The target was the polymerase beta nucleotidyltransferase domain-containing protein from Bacillales incertae sedis, possibly a single domain of it.

Target sequence: MVDLDKAIPMVIQVLNEQFSPYFIILFGSYAHGNRTPESDLDIAFLSEKESDLYVCFLTAQTLSEKIGVPVDLVDLQAASTVLRAQIMSTGKMIDVKDPLKKDKFHMYTYSQYARLNEERRPILERIAKEGKIFDR

Starting minibinder: SEEEEEKQREIFEEAQEIAEEADPEDYEPAEAAYLERAREINPDLSPLQIGAAAAQFRVLVRLKQQ

Backbone model:
């Protein structure tokens, strides 16, 4: 079991040095208090530009060694709309350097997520409405 | 060391290659294959290092398949 009071400052320090993020999110089981000894520490961040994936890979290794549990590190610039929405809706902010960038990213993400859901709206709903309307 | 850095780079490159082909809805076979490759590249990986590699592999799968 990891001590979050000690782990969070380490995450913030390492990520600030490496990526200068606008904000950092803790998500997954550690954010919701249902962690197990086998749980990964799930961390997301947003910076001005998408990071080098190898640098993210190395940074996750460094954090894992410092904290003593595997760290799952997600660059929100590289994440899909669905993953962004999931992380933003369920995660907990552990550092916010730029509240305006955070709010803009939050609104943009939910706007794109809403658009995505409208595009997937079940064809069955349209068929049911068309059938009811035409009443053949 | 430089040798360790080269092993780490090679392990990452394997992660990218294997993740490219992985099925995001059934990634466990690809993850197992990746971890076997990682251990072949660096037999001295600790259980924590294996866990960390697996965690980042799963991130790469979600990023590469979307």
């Amino acid at each position: 079991m990891v001590d979050l009071d000690k782990a969070i400052p380490m995450v913030i320090q390492v990520l600030n040095e490496q990526f200068s993020p606008y904000f950092i999110i803790l998500f997954g089981s550690y954010a919701h208090g249902n962690r197990t000894p086998e749980s990964d520490l799930d961390i997301a961040f947003l910076s001005e530009k998408e990071s080098d994936l190898y640098v993210c890979f190395l940074t996750a290794q460094t954090l894992s060694e410092k904290i003593g549990v595997p760290v799952d590190l997600v660059d929100l610039q590289a994440a899909s709309t669905v993953l962004r929405a999931q992380i933003m809706s369920t995660g907990k902010m552990i550092d916010v350097k730029d509240p305006l960038k955070k709010d803009k990213f939050h609104m943009y993400t939910y706007s794109q997520y809403a658009r995505l859901n409208e595009e997937r709206r079940p064809i069955l709903e349209r068929i049911a409405k068309e059938g009811k309307i035409f009443d053949r | 060391s430089e040798e360790e850095e080269e092993k780490q780079r090679e392990i990452f490159e394997e992660a990218q290659e294997i993740a490219e082909e992985a099925d995001p809805e059934d990634y466990e076979p690809a993850e197992a294959a990746y971890l076997e490759r990682a251990r072949e590249i660096n037999p001295d990986l600790s259980p924590l290092q294996i866990g960390a590699a697996a965690a980042q592999f799963r991130v790469l799968v979600r990023l590469k398949q979307q």

All structures and binding outcomes here came from computer prediction, and none was measured.

The first design, Q49E, was a far poorer predicted binder than the start, which remained the baseline. Gln49, in the binder's third helix, had hydrogen-bonded to the target's Glu65. Glutamate kept the shape but put one negative charge beside another, probably turning attraction into repulsion.

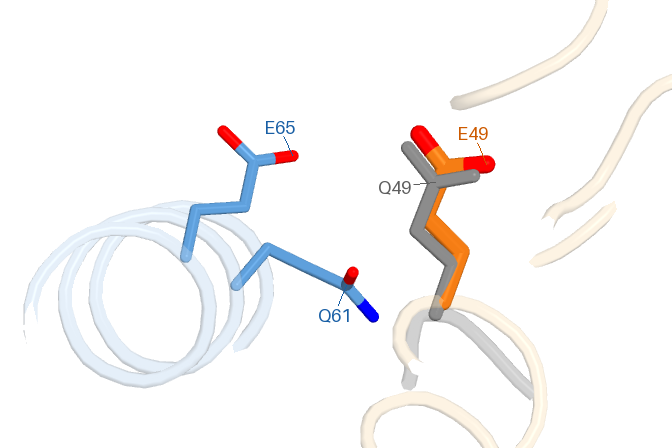
Q49E near target Gln61 and Glu65, with the old side chain gray, the new one orange and target residues blue. Each close-up shows one of several predicted models, with close polar atoms joined by dashes; the text follows the consensus of the predictions, so the two can differ.

With Q8R and L63V together, computed binding went down. Arg8, in the first helix, lay against target Leu58 as glutamine had, while the shorter Val63, in the third, only grazed the target Ala78 that leucine had covered. Lost hydrophobic contact was a plausible cause, though neither mutation was tested alone.

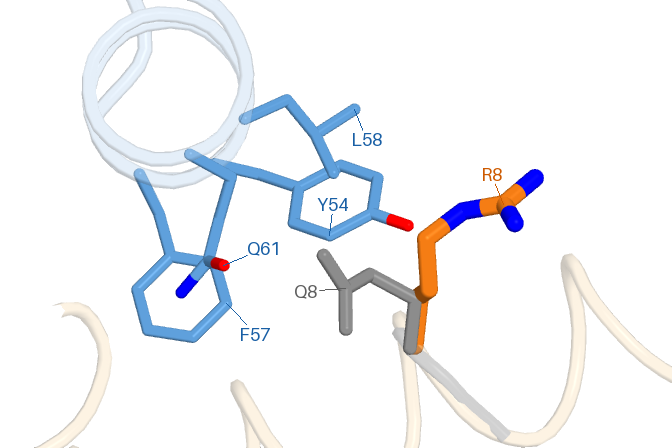
Q8R with target Tyr54, Phe57, Leu58 and Gln61.

Pairing Q8N with I18L raised predicted affinity, and both entered the baseline. Asn8 still rested on target Leu58, and position 18, also in the first helix, had no consistent target contact before or after. The contacts did not explain the gain or show which mutation supplied it.

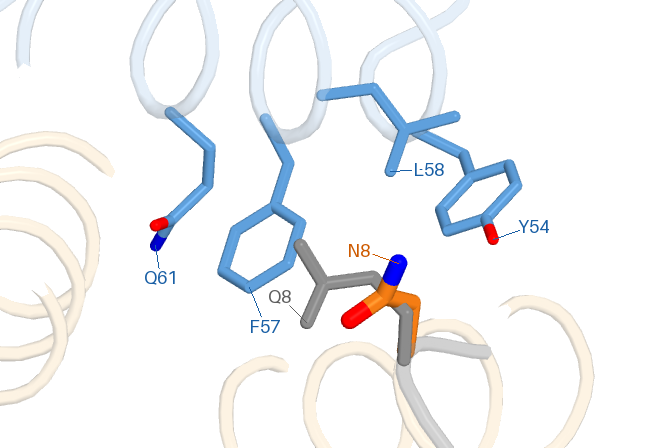
Q8N with target Tyr54, Phe57, Leu58 and Gln61.

F12H made the modelled interaction much weaker. The binder's Phe12, in the first helix, had nestled against Leu53, Tyr54 and Phe57 of a target helix. With histidine, the binder could not be placed reliably. A smaller, more polar ring probably suited this hydrophobic patch poorly.

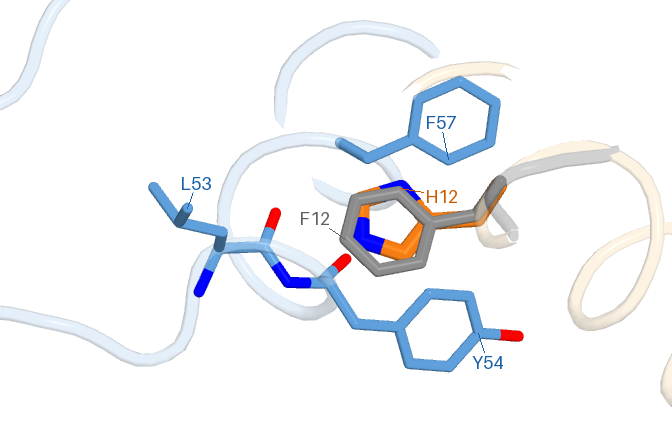
F12H laid onto the earlier design's pose, with target Leu53, Tyr54 and Phe57.

F12I also lowered predicted affinity sharply. Again the binding position became uncertain. Isoleucine is hydrophobic but branched and lacks a flat ring, which suggested that the target's aromatic patch needed phenylalanine's shape as well as its greasiness.

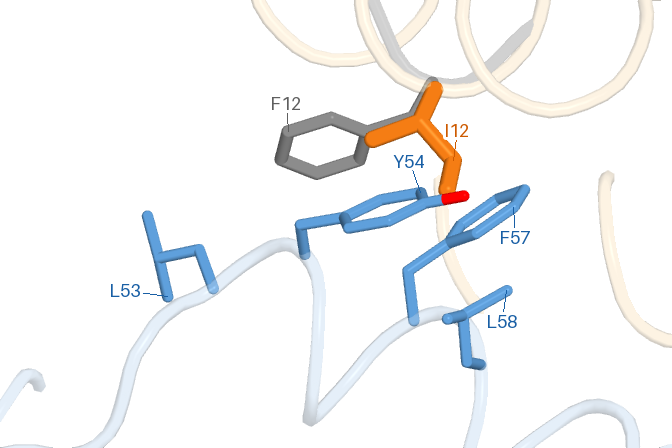
F12I laid onto the earlier design's pose, with target Leu53, Tyr54, Phe57 and Leu58.

Combining F12I with G51Y gave another much poorer predicted binder. Gly51, in the third helix, had only brushed target Pro70, and adding a large ring there did not restore a dependable placement. Because F12I alone had been so damaging, little could be learned about Tyr51.

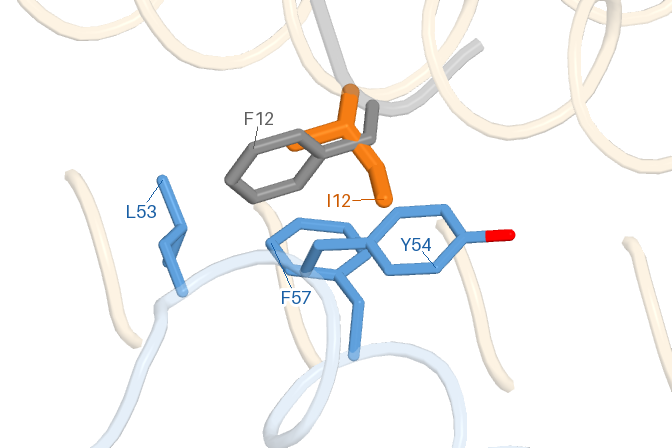
F12I, from the design that also carried G51Y, with target Leu53, Tyr54 and Phe57.

Computed binding fell steeply with L48I and L63E, and no trustworthy arrangement emerged. In the baseline's third helix, Leu48 lay on the target loop of Gly68, Val69 and Pro70, and Leu63 on target Ala78 and Ala79. Altered branching at the former or a charge at the latter could have spoiled these nonpolar contacts.

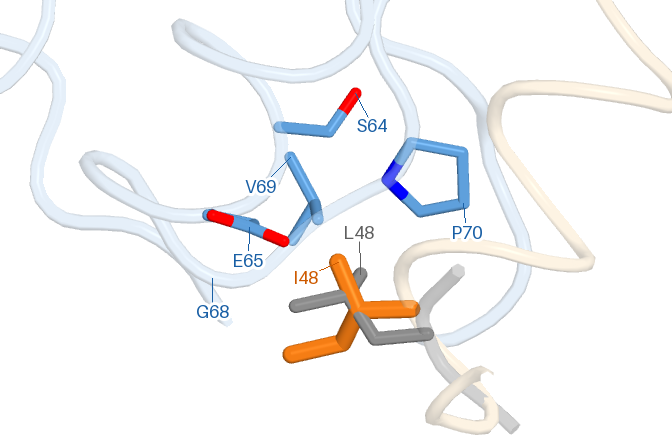
L48I with target Ser64, Glu65, Gly68, Val69 and Pro70.

A52I was expected to hurt binding greatly. The binder's Ala52, in the third helix, had sat just within reach of target Gln61, Ser64 and Pro70. Isoleucine left the complex poorly defined, so those light contacts may have marked a space too tight for a larger side chain.

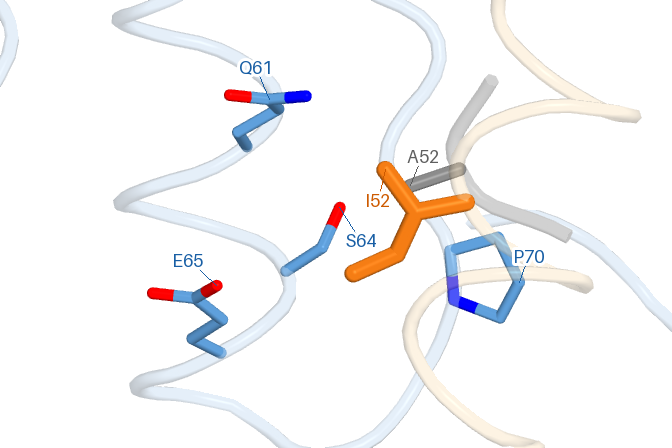
A52I with target Gln61, Ser64, Glu65 and Pro70.

L63A weakened the modelled interaction. Where leucine had covered target Ala78 and Ala79, alanine scarcely reached Ala78. Binder Val59 also lost target Asp72, although binder Ala52 settled against target Gln61. Together with the earlier valine design, this suggested that position 63 needed leucine's reach.

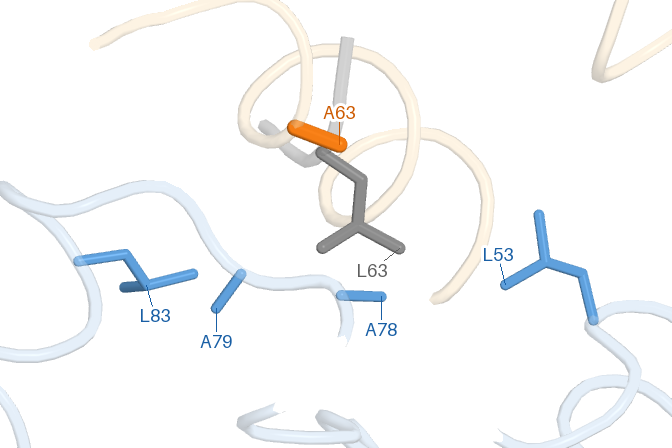
L63A with target Leu53, Ala78, Ala79 and Leu83.

Predicted affinity was far lower with L48Y. Tyrosine met target Ser64 and Gly68 but gave up Val69 and Pro70. The binder lost Gln49's hydrogen bond to target Glu65 and Val59's contacts with target Asp72 and Val74. New hydrogen bonds, from binder Glu5 to target Tyr54 and binder Ser46 to target Glu65, did not compensate. The bulky ring seemed to have shifted the third helix.

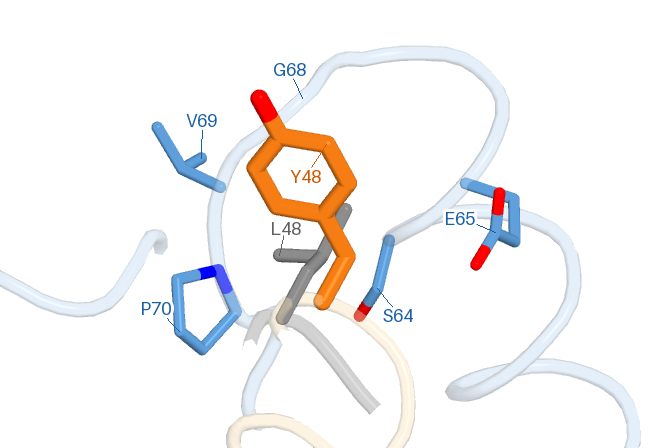
L48Y with target Ser64, Glu65, Gly68, Val69 and Pro70.

A55D was a poorer predicted binder. Ala55, in the third helix, had rested against Asp72 on a target strand. Aspartate touched both that residue and target Asp40, placing a negative charge among acids. Other contacts came and went along the helix, but repulsion was the simplest explanation.

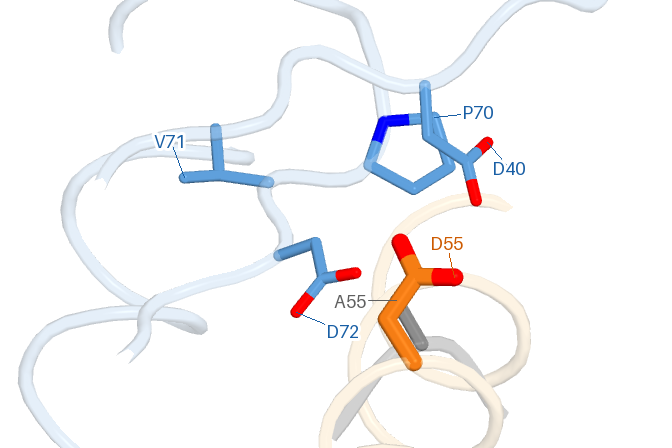
A55D with target Asp40, Pro70, Val71 and Asp72.

With A52H, computed binding dropped a long way. Histidine made more contact than alanine, hydrogen-bonding to the backbone of target Phe57 and pressing against target Ala60 and Gln61. However, binder Gln49 lost its bond to target Glu65. As with isoleucine, extra bulk here probably cost more than it offered.

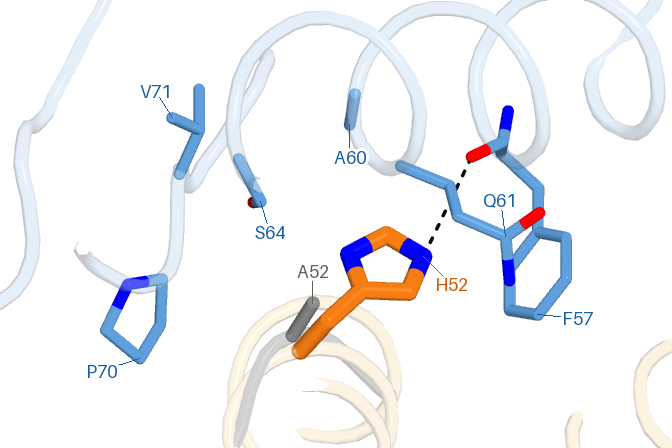
A52H with target Phe57, Ala60, Gln61, Ser64 and Pro70.

F12Y left the modelled interaction far weaker. Tyrosine kept phenylalanine's contacts with target Leu53, Tyr54 and Phe57, and binder Leu63 even gained one with target Leu53, so the contacts did not account for the drop. The added hydroxyl may have been costly to bury or hard to fit.

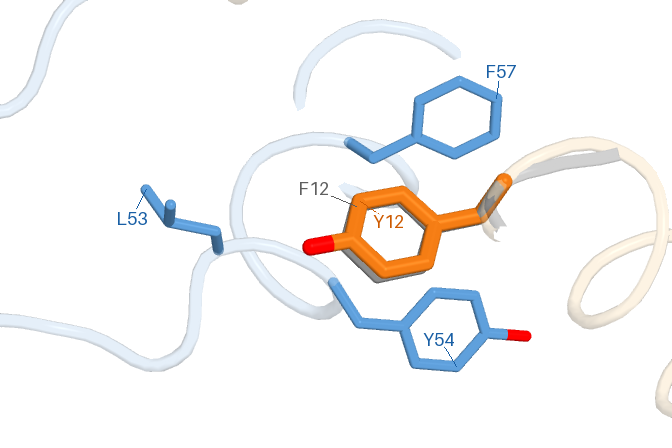
F12Y with target Leu53, Tyr54 and Phe57.

R62K was a better predicted binder and became the baseline. Arg62, in the third helix, had leaned on target Leu83, whereas lysine only skimmed Leu83 and Asp72. Farther away, binder Glu5 gained a hydrogen bond and close contact with target Tyr54. Removing arginine's bulky tip perhaps let the binder settle differently.

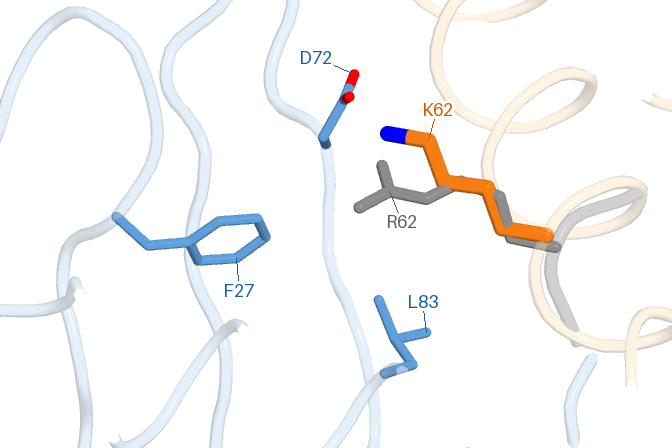
R62K with target Phe27, Asp72 and Leu83.

K62N left predicted affinity about the same, so lysine stayed. Asparagine kept a faint contact with target Leu83 and none with Asp72. Positive charge therefore seemed unnecessary here, and the previous gain may have come mainly from losing arginine.

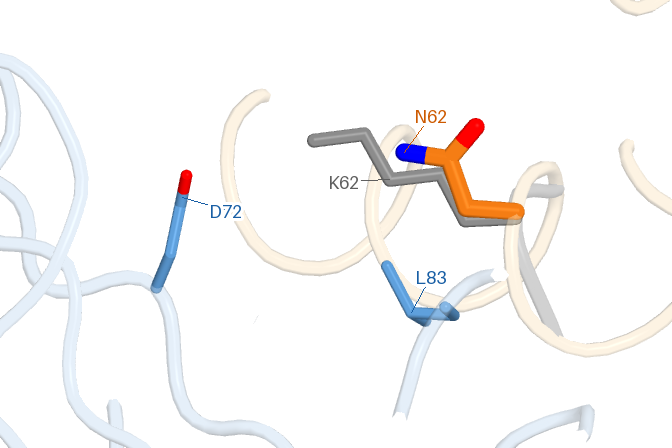
K62N with target Asp72 and Leu83.

Q49N was expected to hurt binding substantially. Asparagine still hydrogen-bonded to target Glu65 and added bonds to target Gln61. Despite some other new contacts, binder Leu48 lost target Pro70, and binder Val59 lost target Asp72 and Leu73. The shorter amide may have reached its partners only by pulling the helix out of place.

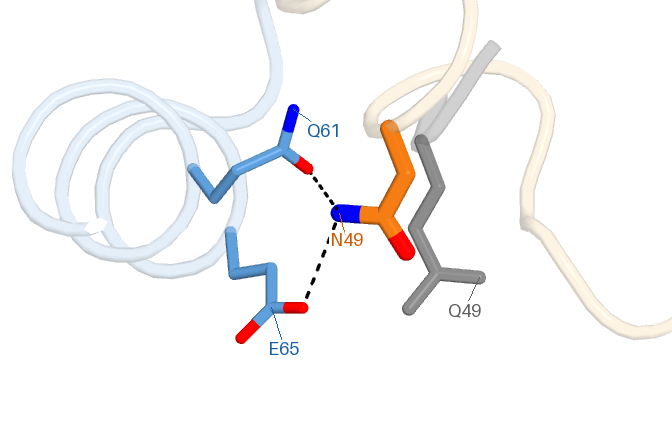
Q49N with target Gln61 and Glu65.

Computed binding went up with A53V, which joined the baseline. The binder's Ala53, in the third helix, had hardly reached target Gln61, while valine sat against target Phe57. Its extra methyl groups probably extended the hydrophobic contact around a ring already met by binder Phe12 and Gln56.

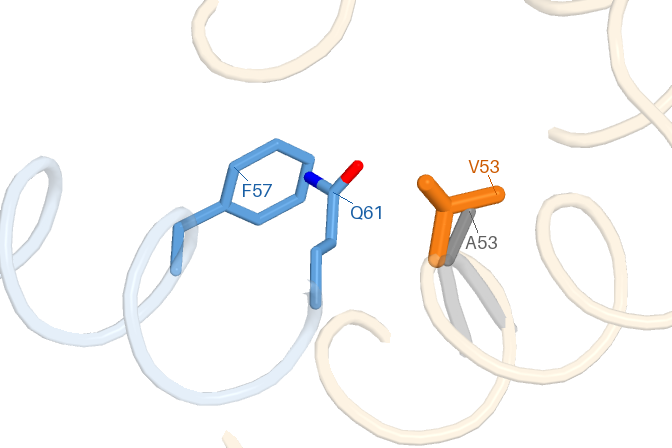
A53V with target Phe57 and Gln61.

E5M made no clear difference to the modelled interaction, and glutamate was kept. Methionine, in the first helix, lost the hydrogen bond to target Tyr54 and only brushed that residue. The bond thus seemed dispensable, making it a doubtful explanation for the gain from R62K.

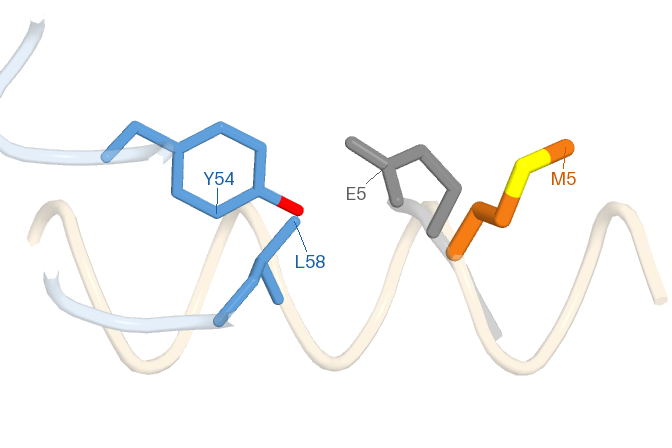
E5M with target Tyr54 and Leu58.

The best design overall carried Q8N, I18L, A53V and R62K. It was a far better predicted binder than the start, with a confidently modelled interface.

Final sequence: SEEEEEKNREIFEEAQELAEEADPEDYEPAEAAYLERAREINPDLSPLQIGAVAAQFRVLVKLKQQ

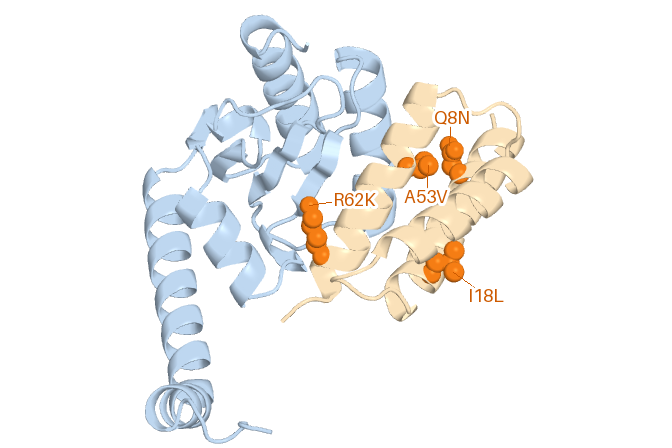
The final complex, with the target pale blue, the binder pale orange and the side chains that differ from the start as orange spheres.

For this target, the predictions favored a closely fitted hydrophobic core: phenylalanine at binder position 12 against target Leu53, Tyr54 and Phe57, with valine at 53 also meeting Phe57. They favored leucine at 48 on the target's Gly68 to Pro70 loop, leucine at 63 on target Ala78 and Ala79, and glutamine at 49 for target Glu65. Binder positions 52 and 55 did best as alanine, 62 as lysine or asparagine, and 5 accepted glutamate or methionine.

Other modelled contacts came from binder residues never varied: Arg9 with target Tyr54, Gln56 with the target's Leu73 backbone, Arg58 in a salt bridge with target Asp40, and Val59 along the target strand from Asp72 to Val74.

The predictions argued against acidic side chains near target Asp40, Glu65 or Asp72, bulk at binder positions 48 and 52, shorter side chains at 49 and 63, and even close substitutes for Phe12. New hydrogen bonds did not raise predicted affinity when they came at the expense of the existing fit.